Client: The target is the zinc finger CHC2-type domain-containing protein from Streptosporangium minutum.

Target sequence: MLRRRPHDRTRPAQERLTHEGITVINTFSDREIFLIQRASPIDGIVSDYVPLHRTDDGHLAGPCPFQPKDSTHEIKVLPQRGLWICFGCVDGGDVIGFIRKRHNLTYVQAAERLLRELDDVR

Starting minibinder: SEEERRALQELIEIARELAELTVKELRRQRREAGGNGLSDEDIKRGTFHQVMTFIDNAFGNNSLYTPDIRRKVEERLREIIEELVRQ

Consultant: Every structure and binding effect discussed here is a prediction, not a measurement.

Client: The first round makes the substitution A58V in the binder's second helix, where A58 rests on target G93. Does binding improve over the starting design, our template?

Consultant: No, predicted binding declines. V58 still touches G93, but binder F54 loses target I85, and binder N62 and L64 stop packing on target L2. A branched side chain probably needs more room than this close approach to a glycine allows.

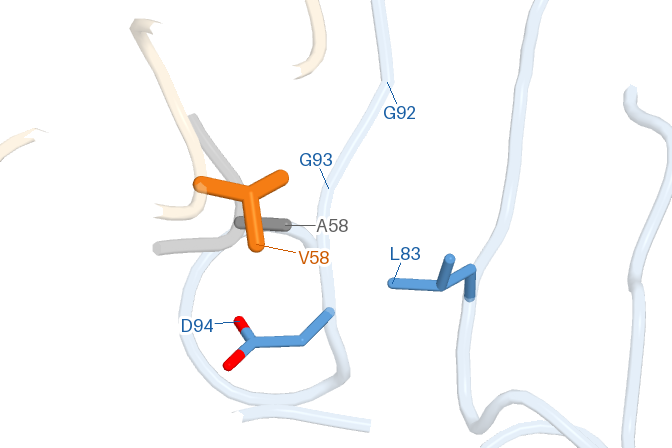
A58V beside target L83, G92, G93 and D94, with the old side chain gray, the new one orange and target residues blue. Each close-up shows one of several predicted models, with close polar atoms joined by dashes; some don't hold up in repeat predictions, and the text doesn't count them.

Client: Is A58D, replacing the same alanine against target G93, an improvement over the template?

Consultant: No, it's predicted to be a large step backward. The binder shifts, and D58 only grazes target R5, L83, G93 and D94. Binder K24 gains a salt bridge to target D57, but binder N57 loses its hydrogen bond to target D91. The site seems to want something small, and an acid near D94 may add repulsion.

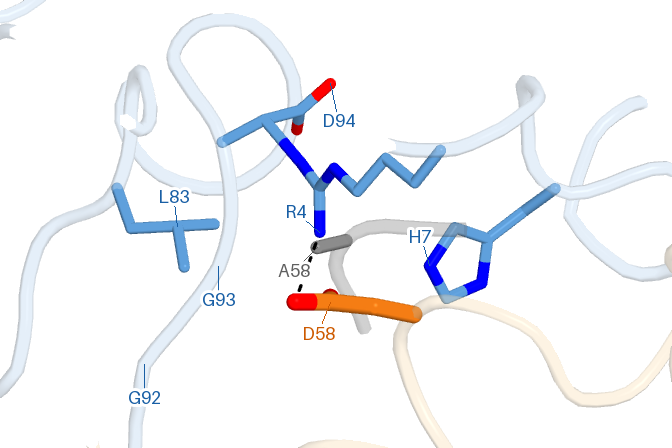
A58D with target R4, H7, L83, G92, G93 and D94.

Client: In the first helix, binder I14 lies against target R81. Does I14L reduce the binder's hold?

Consultant: Yes, the modelled hold is reduced. L14 keeps R81 and reaches target L83, while binder A58 comes off target G93 and binder L64 off target L2. Moving the side chain's branch may unsettle packing farther away.

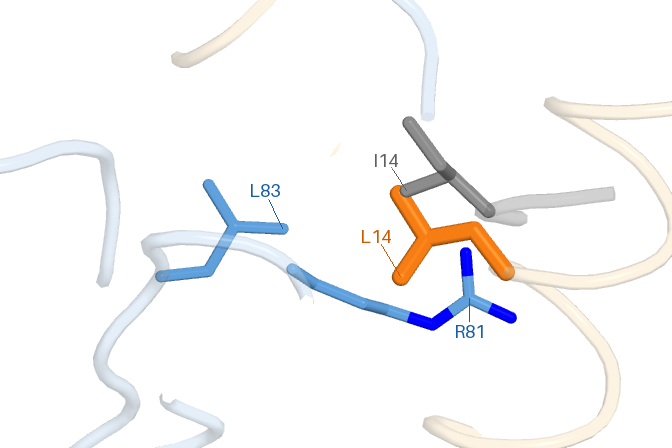
I14L with target R81 and L83.

Client: Binder E10 touches target M1 and hydrogen-bonds to the backbone of target L2. Is E10Y a gain, loss or wash?

Consultant: A large predicted loss. Y10 packs against L2, but the hydrogen bond and the M1 contact go. Glutamate probably secures this end of the target better than an aromatic ring does.

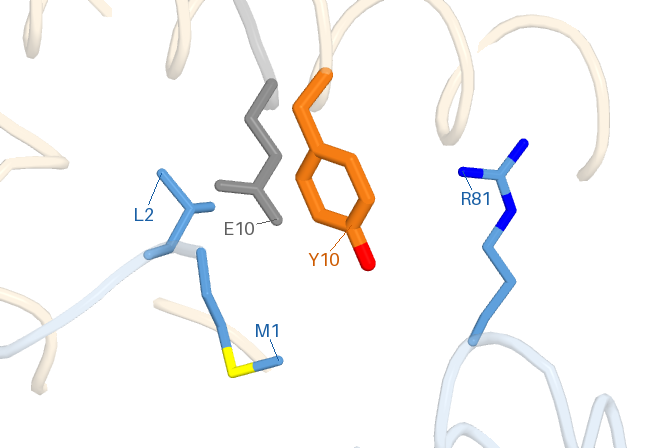
E10Y with target M1, L2 and R81.

Client: Binder T22, in the first helix, meets target F87. Is T22I a gain or a loss?

Consultant: Seemingly a loss, by the prediction. I22 stays on F87 and binder L21 joins it, but binder Q50 loses that ring. The larger side chain may crowd a surface that several residues share.

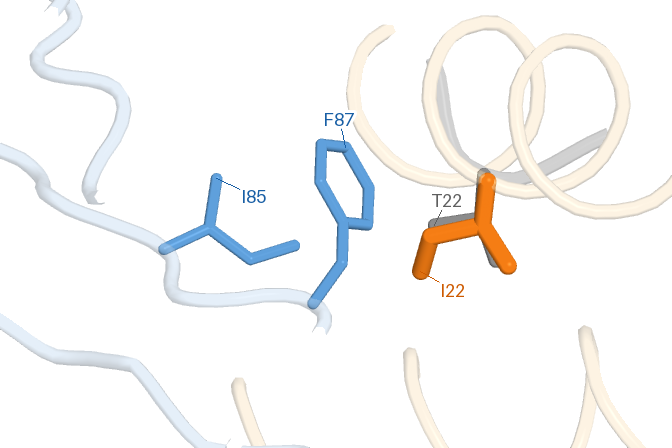
T22I with target I85 and F87.

Client: Binder E25 also leans on target F87. Does E25K improve binding?

Consultant: No, computed binding declines sharply. K25 still touches F87, but binder T22 loses it, and binder L21 moves onto it, away from target H59 and L78. Reversing the charge may disturb how the helix sits, though E25 has no salt bridge to the target to explain this.

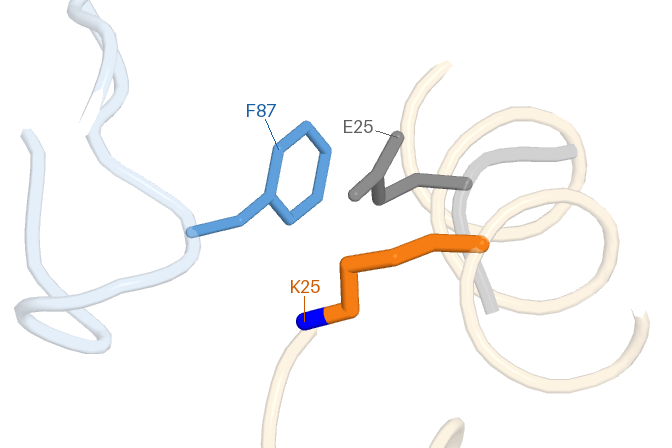
E25K with target F87.

Client: Binder L21 nestles among target H59, K76 and L78. Is L21W an improvement over the template?

Consultant: No, the prediction is a big step backward. W21 leaves all those partners and lies on target F87. Tryptophan is probably too bulky for the spot that leucine fills.

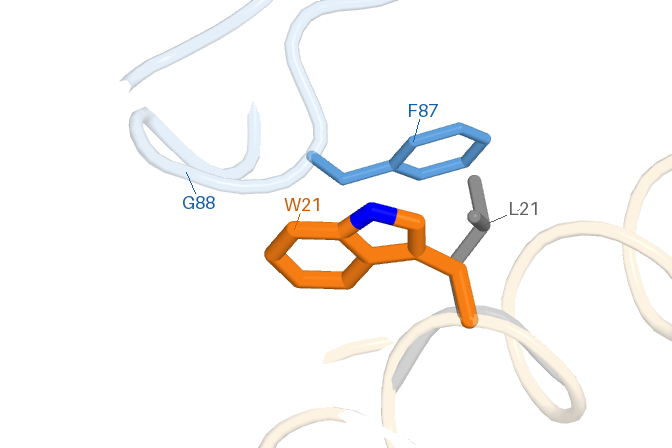
L21W with target F87 and G88, the old binder laid onto the new pose.

Client: Binder E13, in the first helix, only brushes target R81. Does E13L weaken the hold?

Consultant: Yes, the expected hold is weaker. L13 is just as marginal against R81, and binder L64 loses target L2. Leucine may be poorly suited to what looks like an exposed position beside a charged group.

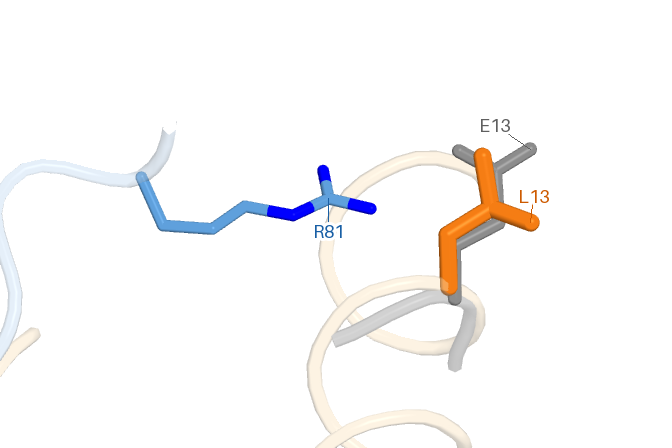
E13L with target R81.

Client: N61, in a binder loop, packs against target Y107. N61H: gain, loss or wash?

Consultant: A predicted gain, so this becomes the template. H61 keeps the Y107 contact, although binder L64 lets go of target L2. Histidine's ring may fit against tyrosine better than an amide does, but no new partner accounts for the improvement.

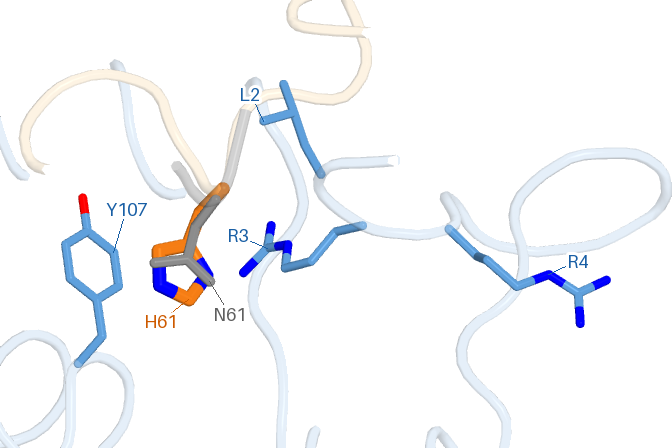
N61H with target L2, R3, R4 and Y107.

Client: Nearby, binder Y65 makes only glancing contact with target L2. Does Y65V help or hurt?

Consultant: It seems to hurt predicted binding badly. V65 has no consistent target contact. Binder E17 and L21 lose target L78, and binder L18 loses target I85. Such distant changes suggest that tyrosine supports the binder's own shape, since its direct contact explains little.

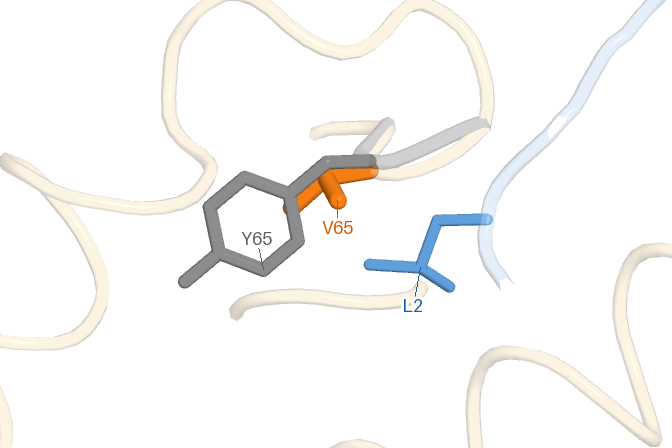
Y65V with target L2.

Client: Back at binder E13, on the fringe of target R81, does E13Q improve binding over the template?

Consultant: No, predicted binding is on a par, and the template keeps E13. Q13 likewise hardly reaches R81. Glutamine retains glutamate's size and polarity, which suggests that the negative charge is dispensable.

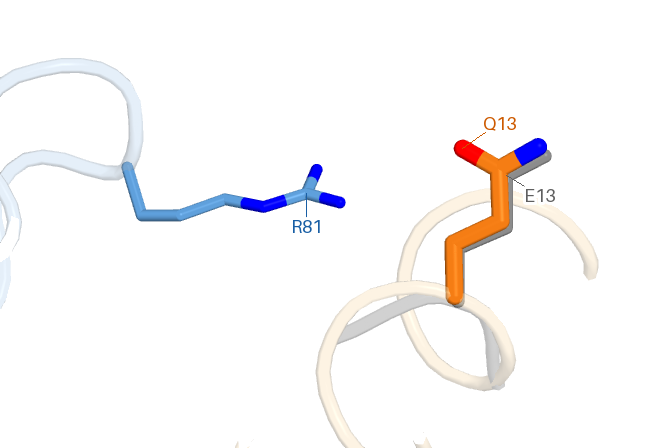
E13Q with target R81.

Client: Is T22W an improvement, replacing the threonine that sits on target F87?

Consultant: No, it's a step backward in the model. W22 spreads across target I85, F87 and V90, but the binder shifts, and binder N57 loses its hydrogen bonds to target D91 and the G92 backbone. The broader hydrophobic contact apparently comes at the expense of the second helix's anchoring.

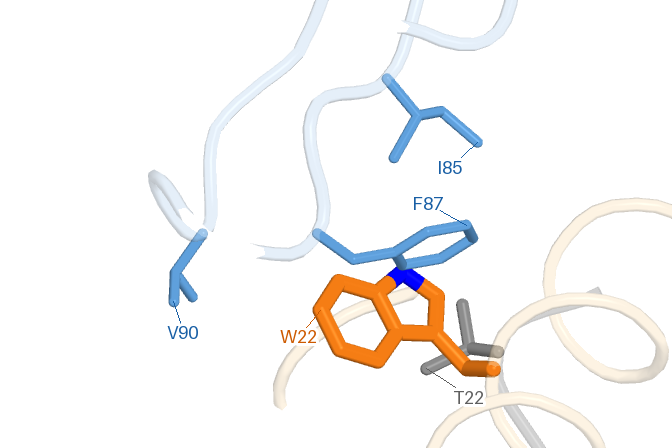
T22W with target I85, F87 and V90.

Client: Does E13Y, at that faint contact with target R81, loosen the hold?

Consultant: Yes, the predicted hold is much reduced. Y13 packs against R81 and hydrogen-bonds to it, while binder L18 loses target I85. The contacts don't explain so large a drop, but taken together, the substitutions here suggest a preference for a flexible polar side chain.

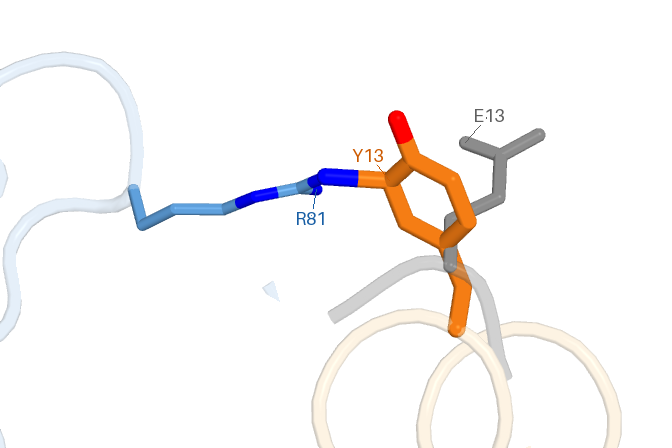
E13Y with target R81.

Client: Binder L21 contacts target H59, K76 and L78. L21I: gain, loss or wash?

Consultant: A computed wash, so L21 stays. I21 keeps those partners and adds target F87, while binder R6 comes close to the similarly charged target R5. Unlike tryptophan, an aliphatic side chain of leucine's size appears to fit.

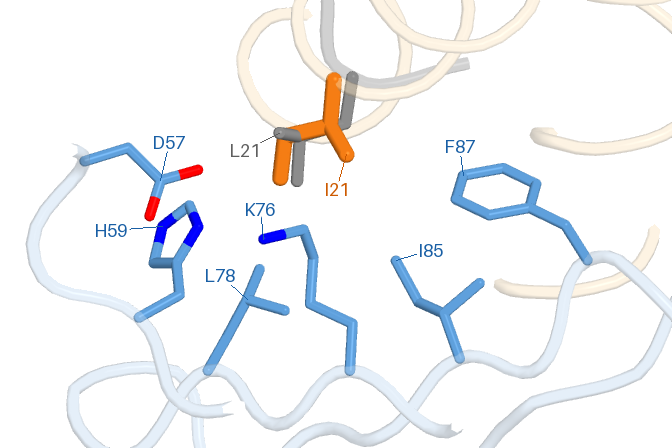
L21I with target D57, H59, K76, L78, I85 and F87.

Client: Is T22L, again replacing the threonine against target F87, a gain or a loss?

Consultant: Apparently a loss in predicted binding. L22 touches F87 and nothing else changes, so the contacts offer no explanation. Isoleucine, tryptophan and leucine all fall short here, suggesting that threonine's small size or its hydroxyl matters.

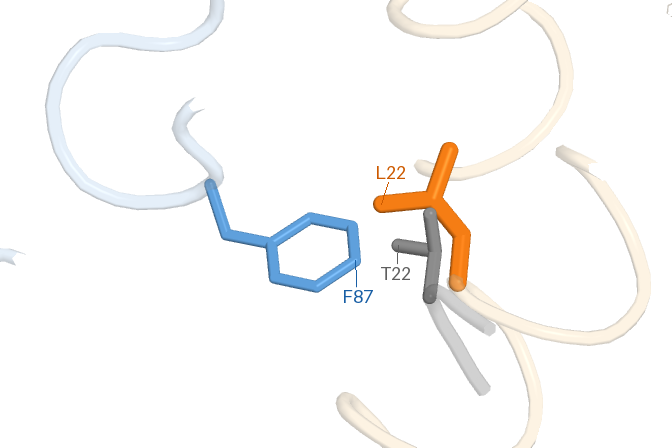
T22L with target F87.

Client: In the template's second helix, F54 packs on target I85 and G92. Does F54I improve binding?

Consultant: Yes, predicted binding improves, and this becomes the template. I54 keeps both partners and adds target L83. Binder Q50 gains a hydrogen bond to the backbone of target D91, though binder E17 loses target L78 and binder N62 loses target L2. The smaller side chain may let the helix settle more closely on these strands.

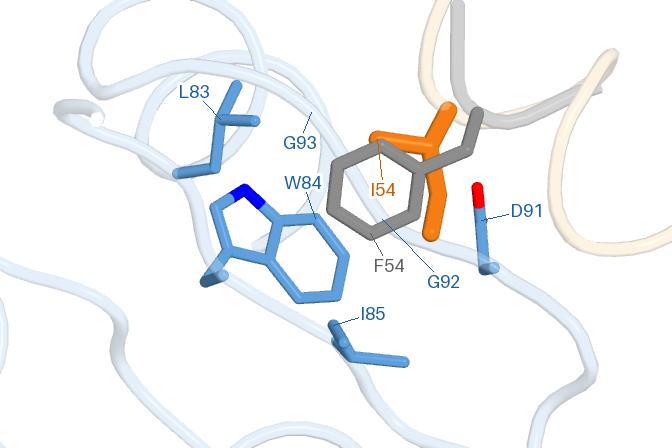
F54I with target L83, W84, I85, D91, G92 and G93.

Client: Which design is best overall?

Consultant: The one carrying N61H and F54I. It is predicted to bind far better than the starting design, and its modelled interface is confident.

Final sequence: SEEERRALQELIEIARELAELTVKELRRQRREAGGNGLSDEDIKRGTFHQVMTIIDNAFGHNSLYTPDIRRKVEERLREIIEELVRQ

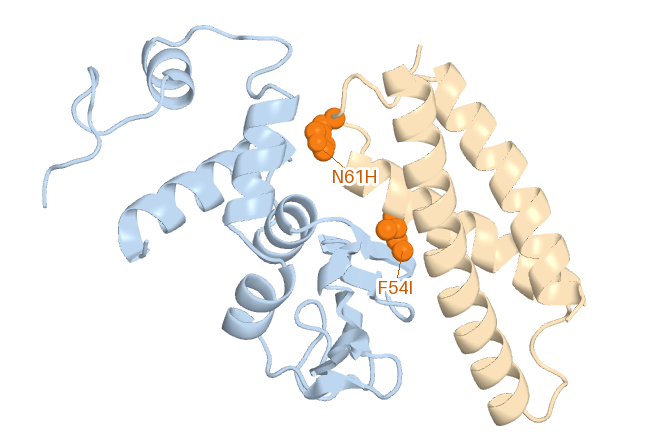
The whole final complex, with the target pale blue, the binder pale orange and side chains that differ from the start as orange spheres.

Client: What does this target want from a binder?

Consultant: The predictions favor moderately sized aliphatic side chains against its strands: binder L18 and I54 on target L83 and I85, and leucine or isoleucine at binder position 21 against target H59 and L78. They prefer isoleucine at binder position 14 against target R81, and a small alanine at 58 against target G93.

Polar contacts surround that core in the final model. Binder E17 pairs with target R81 and H59, binder Q50 and N57 hydrogen-bond to the target's D91–G92 stretch, and binder S63 bonds to target D30, though none of these binder residues is substituted to test its worth. The predictions also favor binder H61 against target Y107, binder T22 and E25 against target F87, and keeping binder E10 and Y65.

They disfavor extra bulk at binder positions 21, 22 and 58, an acid at 58, lysine at 25, and leucine or tyrosine at 13. A substitution that adds contacts of its own can still lower predicted binding, so the fit of both helices matters more than any single touch.